Antibody Fv variants against a Streptomyces ADP-ribosylglycohydrolase family protein

A lone tryptophan sat among arginines in the largely helical site on the target, an ADP-ribosylglycohydrolase family protein from Streptomyces. All structures and binding outcomes here were predicted, and none was measured.

Target sequence: MADIPDSLIALERSAEVERAKLAGLTGSEYDAQRRRWRTAYDAVCAAIADRSAMTGEDRGALERSVQEAVRHTHEDPAVE

Starting Fv: VH: QITLKESGPTLVKPTQTLTLTCTFSGFSLFGGYEFVSWIRQPPGKALEWLASIEASDIKAYNPSLKSRLTVTKDTSKNQVVLTMTNMDPVDTATYYCARESFFTLDYWGQGTLVTVSS VL: DIQMTQSPSSLSTSVGDRVTITCRASQDVENYLAWYQQKPGKAPKLLIYDANKLQSGVASRFSGSGSGTDFTFTISSLQPEDVATYFCQQGAYTPLTFGQGTKLEIK

The predicted pose of the binder on its target:
Amino acid sequence: MADIPDSLIALERSAEVERAKLAGLTGSEYDAQRRRWRTAYDAVCAAIADRSAMTGEDRGALERSVQEAVRHTHEDPAVE
Amino acid sequence: QITLKESGPTLVKPTQTLTLTCTFSGFSLFGGYEFVSWIRQPPGKALEWLASIEASDIKAYNPSLKSRLTVTKDTSKNQVVLTMTNMDPVDTATYYCARESFFTLDYWGQGTLVTVSS
Amino acid sequence: DIQMTQSPSSLSTSVGDRVTITCRASQDVENYLAWYQQKPGKAPKLLIYDANKLQSGVASRFSGSGSGTDFTFTISSLQPEDVATYFCQQGAYTPLTFGQGTKLEIK
């Protein structure tokens, strides 16, 4: 597993927060929130592109690793 | 390589429930940002969006059809399932599943024609 | 629901000609506008997203422009393989809605 920077994990978490806010929304509220999520996701994509260029890692593989890293951290709440 | 493929019955009688399965590869609904969407196209007519679903089970439905539609997923099988109740001959169409990235449908399945008749 | 009106409904022109298709949204959709190509019996293929961005693997003769309510799709030099129906799709509001299409033929 690649050593994923804390800053990239933080961006992914921010995008996940915006995605989670979609739940239960309909109509114009859903549409507006989806645009906010898009903005957060664009920041993740830019950071992933920068890291891919720096390290030579495949972008798709890096995207999946970052998503898994955030999902694992978020889904280990048994202790918290 | 991203691919999607629709499967299910091609002939349905009026009032029956249609169940279609989309099987995809090259991406997953595990922690990703993509939705899988269902779109239909009646012969010679415009495309109509039906429903979308994403990794955390967030769903969106076309309001005009919402009472008849259910979309679910099986992440381990890379499958999304559409159920549409009370089928009528006007529902005859080619049904597509597609990957959706922020309301844009960047990869489509080949489609499956569903005919609703007696 | 946002109505998408395309013009013209059909177009017949010559190889090498510039082709222009327009799409109008019934309300402001910002830049959330996509263009698709569909050949008979085939699934749609995404060509342009976000009004003016070329999808990966799509020929550079295809382009898009516009924002808000008025959008234009252009083929700079028509090729024989471009015979298809073209349609726009707005992504700003649910339900996602599509234009009825423009059928493009070669004279």
């Amino acid at each position: 597993m690649a050593d994923i920077p804390d800053s990239l994990i933080a961006l992914e978490r921010s995008a996940e927060v915006e995605r989670a806010k979609l739940a239960g929304l309909t109509g114009s509220e859903y549409d507006a929130q989806r645009r906010r999520w898009r903005t957060a996701y664009d920041a993740v994509c830019a950071a992933i592109a920068d890291r891919s260029a720096m390290t030579g890692e495949d972008r798709g593989a890096l995207e999946r690793s970052v998503q898994e890293a955030v999902r694992h951290t978020h889904e280990d709440p048994a202790v918290e | 390589q991203i691919t999607l493929k629709e499967s299910g019955p091609t002939l349905v009688k009026p009032t029956q429930t249609l169940t279609l399965t989309c099987t995809f590869s090259g991406f997953s609904l595990f922690g990703g940002y993509e939705f899988v969407s269902w779109i239909r196209q009646p012969p010679g007519k415009a495309l109509e969006w039906l429903a979308s679903i994403e990794a955390s089970d967030i769903k969106a439905y076309n309001p005009s059809l919402k009472s008849r539609l259910t979309v679910t997923k099986d992440t381990s099988k890379n499958q999304v399932v559409l159920t549409m109740t009370n089928m009528d001959p006007v529902d005859t169409a080619t049904y597509y599943c597609a990957r959706e990235s922020f309301f844009t449908l960047d990869y489509w399945g080949q489609g499956t024609l569903v005919t609703v008749s007696s | 629901d946002i109505q998408m009106t395309q013009s013209p409904s059909s177009l017949s022109t010559s190889v090498g000609d510039r082709v222009t298709i327009t799409c109008r949204a019934s309300q402001d959709v910002e830049n959330y506008l996509a263009w698709y190509q569909q050949k008979p019996g085939k699934a749609p293929k995404l060509l342009i997203y976000d009004a003016n961005k070329l999808q990966s693997g799509v020929a550079s003769r295809f382009s898009g422009s516009g924002s808000g309510t008025d959008f234009t799709f252009t083929i700079s030099s028509l090729q024989p393989e471009d015979v298809a129906t073209y349609f726009c799709q707005q992504g700003a509001y649910t339900p996602l809605t599509f234009g009825q299409g423009t059928k493009l033929e070669i004279k």

Numbering ran sequentially along each chain. Binder residues are marked VH or VL, and unmarked residues belong to the target. Each variant was built on the template, the best design up to that point.

The first variant combined VH Y33D, VH E54N and VL N52S. In CDR-H1, VH Tyr33 had hydrogen-bonded to Glu12 and lain against Trp37, Tyr41 and Gln67. In CDR-H2, VH Glu54 had paired with Arg19, while VL Asn52 had no lasting contact. The predicted effect on binding was favorable, and this variant became the template. VH Asp33 took over the Arg19 salt bridge and still touched Trp37, VH Asn54 only grazed Arg19, and the VH Gly31 backbone gained a hydrogen bond to that arginine. Arg19 may have been better engaged from CDR-H1, though no substitution was tested alone.

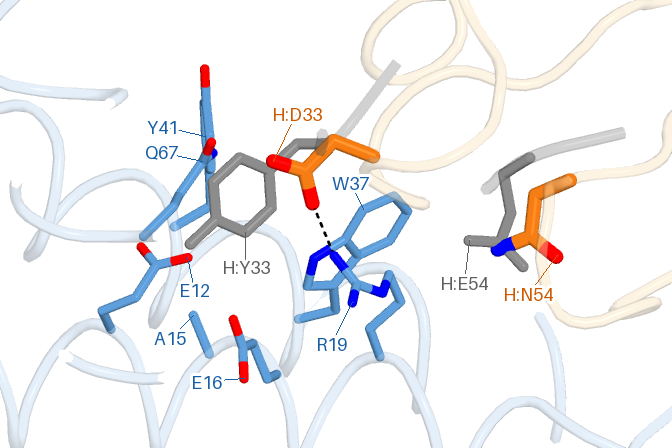
VH Y33D and VH E54N near Glu12, Arg19 and Trp37, with old side chains gray, new ones orange and target residues blue. Each close-up shows one of several predicted models, with close polar atoms joined by dashes; a bond that most other predictions lack is treated as absent in the text.

Next came VH A60F, VH F103Q and VL A92W. VH Ala60 had touched Tyr30, VH Phe103 in CDR-H3 had covered Arg34, Trp37 and Arg38, and the VL Ala92 backbone in CDR-L3 had hydrogen-bonded to Arg35. This variant was predicted to be a far worse binder than the template. It could not be placed reliably, so crowding by the new rings and lost phenylalanine packing remained guesses.

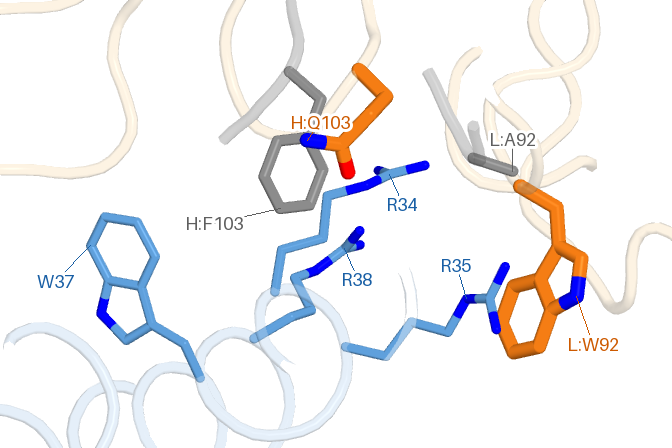
VL A92W and VH F103Q with Arg34, Arg35, Trp37 and Arg38.

VH D33I, VL A92D and VL L96E altered, respectively, the Arg19 salt-bridge partner, the backbone partner of Arg35 and a leucine that brushed Arg34. Computed affinity stood below the template's. VH Ile33 lay against Trp37 and Tyr41, VL Asp92 paired with Arg35, and VL Glu96 hardly reached Arg34. Losing the Arg19 bridge, along with VL Thr94's contact with Tyr30, perhaps outweighed the gains.

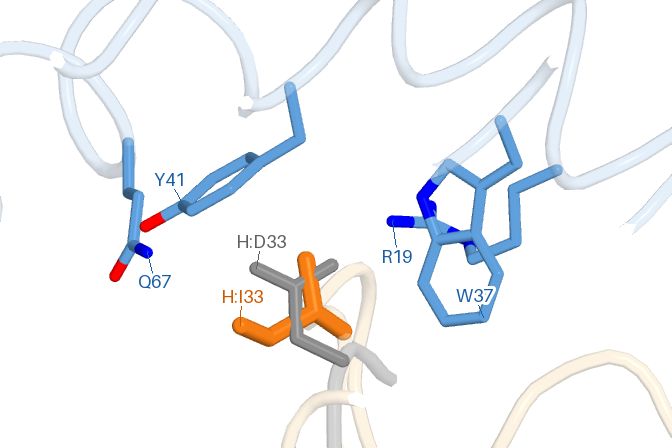
VH D33I with Arg19, Trp37 and Tyr41.

VH F102G, VL G91D and VL A92D followed. VH Phe102 had rested on Trp37, Arg38 and Tyr41, and the two VL backbones had hydrogen-bonded to Arg34 and Arg35, respectively. The change seemed to help predicted binding, and all three substitutions entered the template. VL Asp91 formed a salt bridge with Arg38, as did VL Asp92 with Arg35 and VH Glu100 with Arg34. VH Gly102 made little contact, but VH Phe103 now reached Tyr41. Matching the arginine cluster with carboxylates probably repaid the lost ring, even though VH Asp33 left Trp37 and sat near the like-charged Glu12.

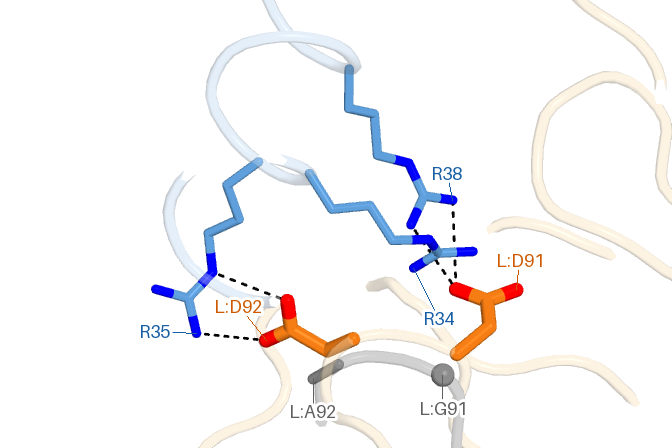
VL G91D and VL A92D with Arg34, Arg35 and Arg38.

VH D33N, VH E100D and VL Y32D replaced the acids paired with Arg19 and Arg34 and a CDR-L1 tyrosine lying against Arg38. The modelled grip was about as tight as before, and the template was kept. VH Asn33 hydrogen-bonded to Arg19, VH Asp100 held Arg34, and VL Asp32 took the Arg38 bridge from VL Asp91, which turned to Arg34. The arginines seemed mostly to have traded partners.

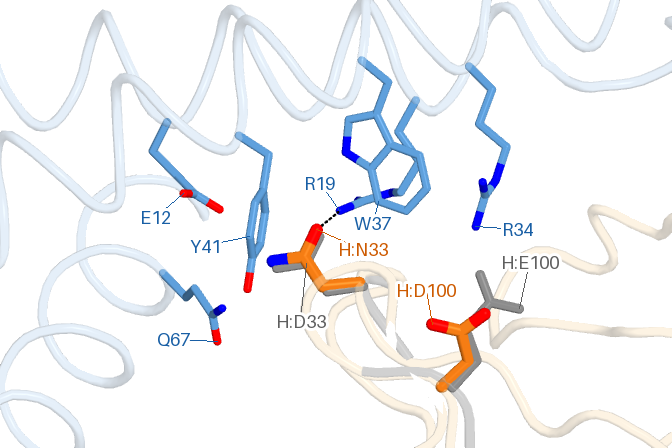
VH D33N and VH E100D with Glu12, Arg19 and Arg34.

Another variant carried VH G32A, VH F103M and VL Y93K. VH Gly32 had grazed Arg19, VH Phe103 had spanned Arg34, Trp37, Arg38 and Tyr41, and VL Tyr93 had leaned on Asp31. The computed effect was unfavorable. VH Met103 missed Tyr41, VL Lys93 brought positive charge near Arg35, and VH Gly31 lost its bond to Arg19. Reduced packing and repulsion were both plausible causes.

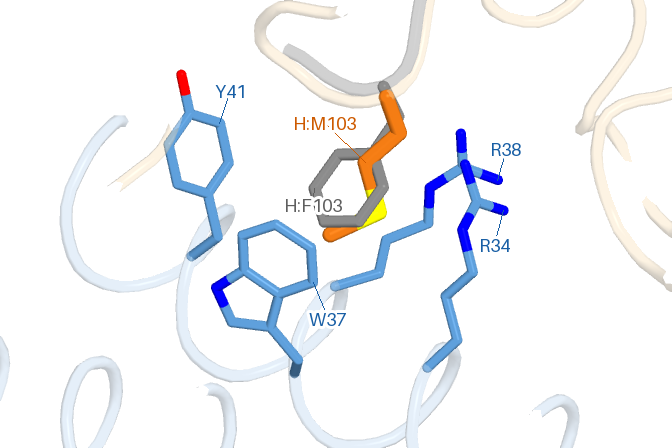
VH F103M with Arg34, Trp37, Arg38 and Tyr41.

VH D33E, VH I58Q and VH E100T changed the acids holding Arg19 and Arg34 and a CDR-H2 isoleucine nestled against Arg19, Leu22 and Ala23. The variant was predicted to bind far worse than the template. Both salt bridges vanished, VH Glu33 remained near Glu12, and VH Gln58 offered only a hydrogen bond to the Arg19 backbone. Giving up two charge pairs and a hydrophobic patch likely explained the drop.

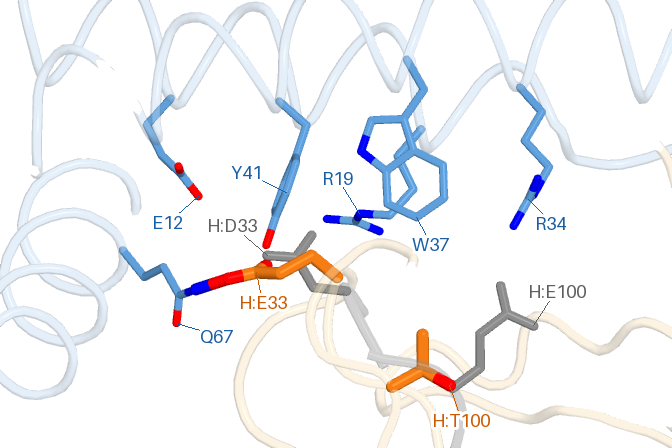
VH D33E and VH E100T with Glu12, Arg19, Arg34 and Gln67.

VH I58V, VH F103I and VL Y93W altered that same isoleucine, the phenylalanine over Trp37 and the tyrosine on Asp31. Predicted affinity fell far below the template's. No trustworthy binding arrangement emerged, so contacts could not explain the result.

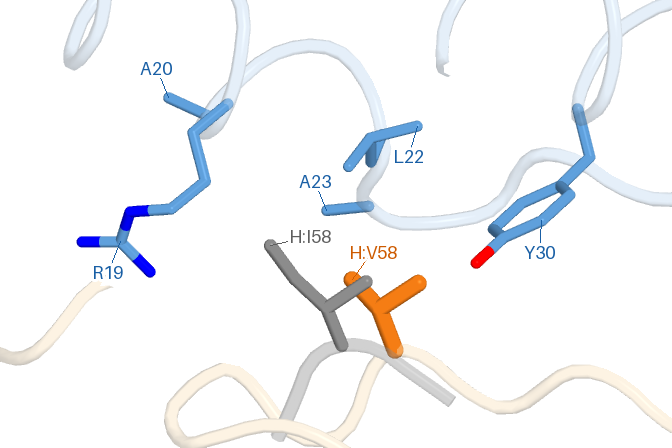
VH I58V with Arg19, Leu22 and Ala23.

VH G32D, VL D92P and VL T94A came next. VH Gly32 had skimmed Arg19, VL Asp92 had paired with Arg35, and VL Thr94 had touched Tyr30 while bonding to Asp31 through both side chain and backbone. In the model, the change seemed to hurt greatly. VH Asp32 contacted Arg19 without a salt bridge, VL Pro92 abandoned Arg35, and VL Ala94 kept only the backbone bond. A weakened CDR-L3 was a likely cause.

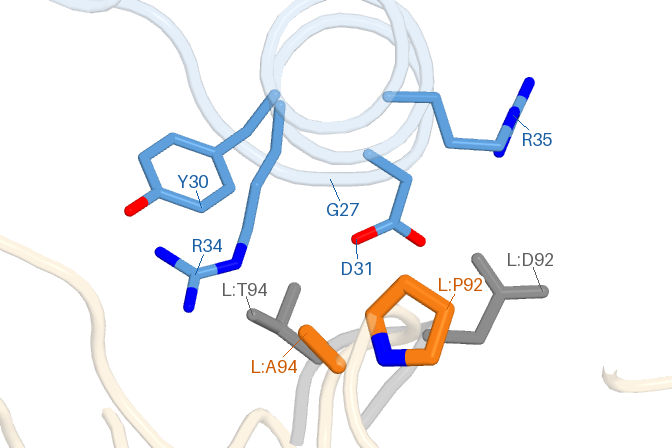
VL T94A and VL D92P with Tyr30, Asp31 and Arg35.

VH G32N, VL Y32L and VL Y93W replaced the glycine beside Arg19 and the tyrosines on Arg38 and Asp31. The predicted grip was far looser than before. VH Asn32 bonded to Arg19 in place of VH Gly31, and VL Trp93 shifted to Arg35. VL Leu32 still touched Arg38, but VL Asp91 left it for Arg34. This time no new acid took its place, which may have contributed.

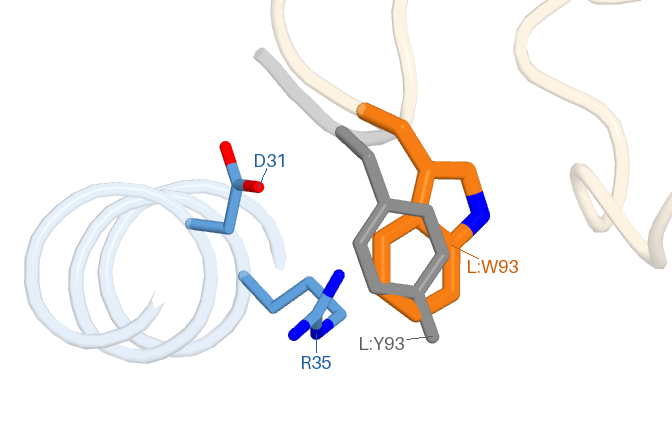
VL Y93W with Asp31 and Arg35.

VH G31S, VH F103Q and VL Y32E changed the glycine bonded to Arg19, the phenylalanine across the Trp37 helix and the tyrosine on Arg38. The predicted effect was strongly unfavorable. The complex could not be modelled with confidence, as with the earlier glutamine and isoleucine at VH 103, which cast suspicion on that position without isolating it.

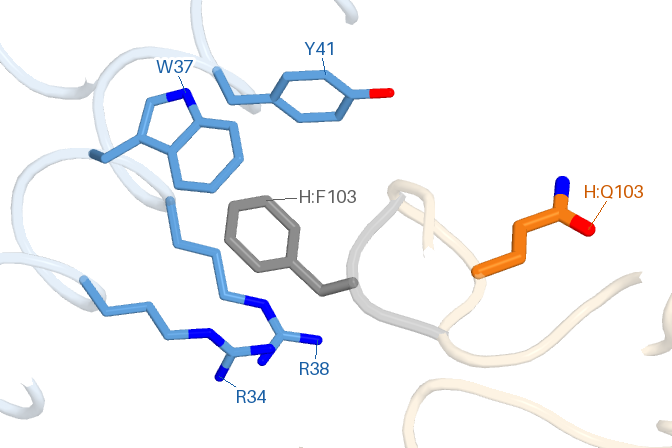
VH F103Q, laid onto the template's pose, with Arg34, Trp37, Arg38 and Tyr41.

VH G31D, VL E30D and VL Y32H revisited that glycine and tyrosine, plus a glutamate that scarcely reached Arg35. The variant was predicted to be about as good a binder as the template, which stayed. VH Asp31 paired with Arg71, VL Asp30 had no stable partner, and VL His32 lay against Arg38. The new bridge may have offset the lost Arg19 bond, with histidine's flat ring standing in for tyrosine's.

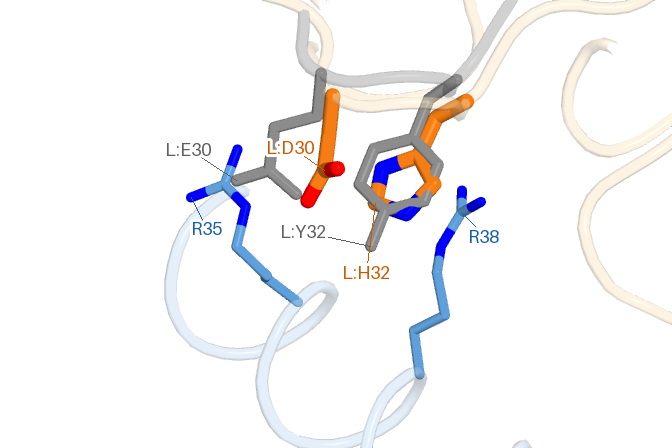
VL Y32H and VL E30D with Arg35 and Arg38.

VH E100W, VH F103Y and VL D92Y replaced the acids paired with Arg34 and Arg35 and the phenylalanine over Trp37. Computed affinity stood below the template's. VH Trp100 met Trp37, VH Tyr103 left Arg34 and Trp37 and hydrogen-bonded to Asp42, and VL Tyr92 rested on Arg35. Aromatic packing apparently did not repay two lost salt bridges and the lost CDR-L3 packing against Tyr30 and Asp31.

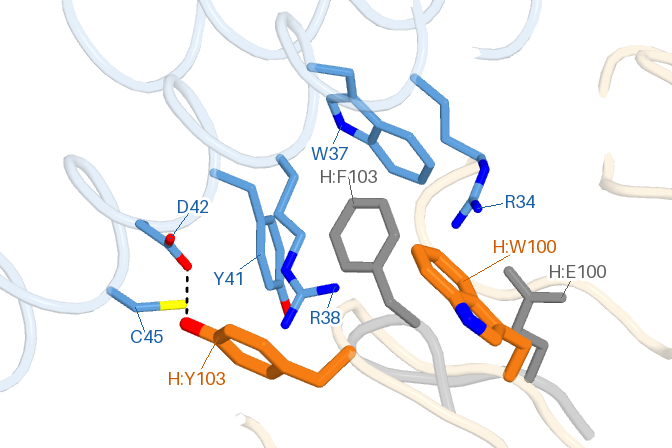
VH F103Y and VH E100W with Arg34, Trp37, Tyr41 and Asp42.

VH G31N, VH V36I and VL E30D changed the backbone partner of Arg19, a valine without lasting target contact and the glutamate near Arg35. The change seemed to do little to predicted binding and was not kept. VH Asn31 bonded to Gln67 instead, VH Ile36 stayed unengaged, and VL Asp30 paired with Arg35. That bridge perhaps added little because VL Asp92 already served this arginine.

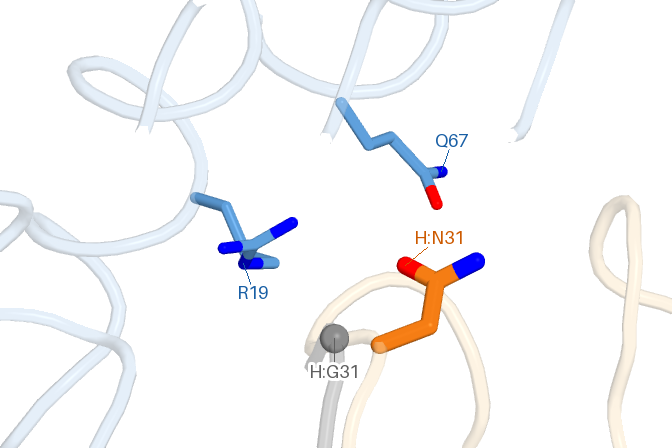
VH G31N with Arg19 and Gln67.

VH G32S, VH D33N and VL D91Y altered the glycine and aspartate beside Arg19 and an aspartate paired with Arg38. The modelled grip was looser than before. VH Ser32 only brushed Arg19, VH Asn33 hydrogen-bonded to it, and VH Gly31 let it go. VL Tyr91 kept just a backbone bond to Arg34. Since VH D33N had appeared in a neutral variant, the lost Arg38 bridge or the replaced glycine seemed likelier causes.

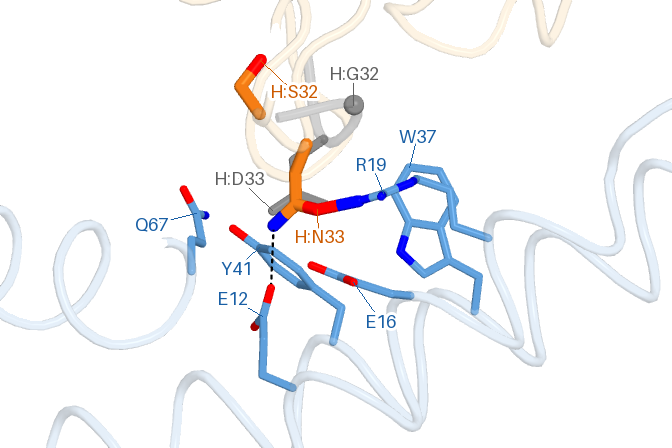
VH D33N and VH G32S with Glu12, Arg19 and Trp37.

The best design overall was the fourth variant, carrying VH Y33D, E54N and F102G with VL N52S, G91D and A92D. It was predicted to bind far better than the starting Fv, with moderate confidence in its interface.

Final Fv: VH: QITLKESGPTLVKPTQTLTLTCTFSGFSLFGGDEFVSWIRQPPGKALEWLASINASDIKAYNPSLKSRLTVTKDTSKNQVVLTMTNMDPVDTATYYCARESGFTLDYWGQGTLVTVSS VL: DIQMTQSPSSLSTSVGDRVTITCRASQDVENYLAWYQQKPGKAPKLLIYDASKLQSGVASRFSGSGSGTDFTFTISSLQPEDVATYFCQQDDYTPLTFGQGTKLEIK

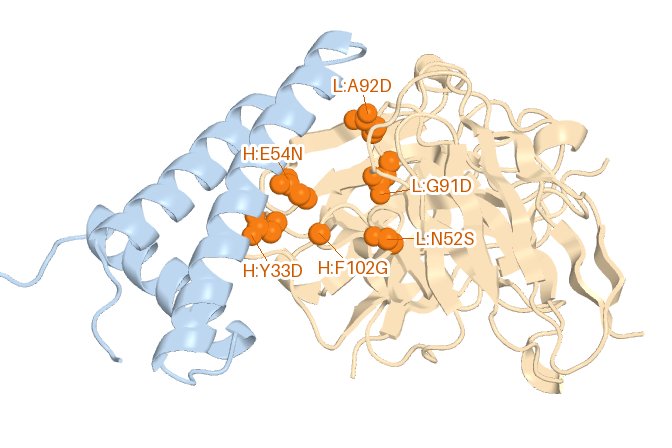
The final complex, with the target pale blue, the binder pale orange and side chains that differ from the start as orange spheres.

Taken together, the predictions favored acids facing the target's arginines: VH Asp33 at Arg19, VH Glu100 at Arg34, VL Asp92 at Arg35, and VL Asp91 and VL Asp50 at Arg38. They also favored phenylalanine at VH 103 across Trp37 and Tyr41, isoleucine at VH 58 on Leu22 and Ala23, and VL Tyr93 and VL Thr94 around Asp31. Neutral variants suggested some latitude for asparagine or aspartate at VH 31, and histidine or aspartate at VL 32. The models argued against removing salt bridges without compensation, placing a positive charge near Arg35, and replacing VH Phe103, VH Gly32 or VL Tyr93. Because substitutions always came in groups, each single-position preference remained an inference.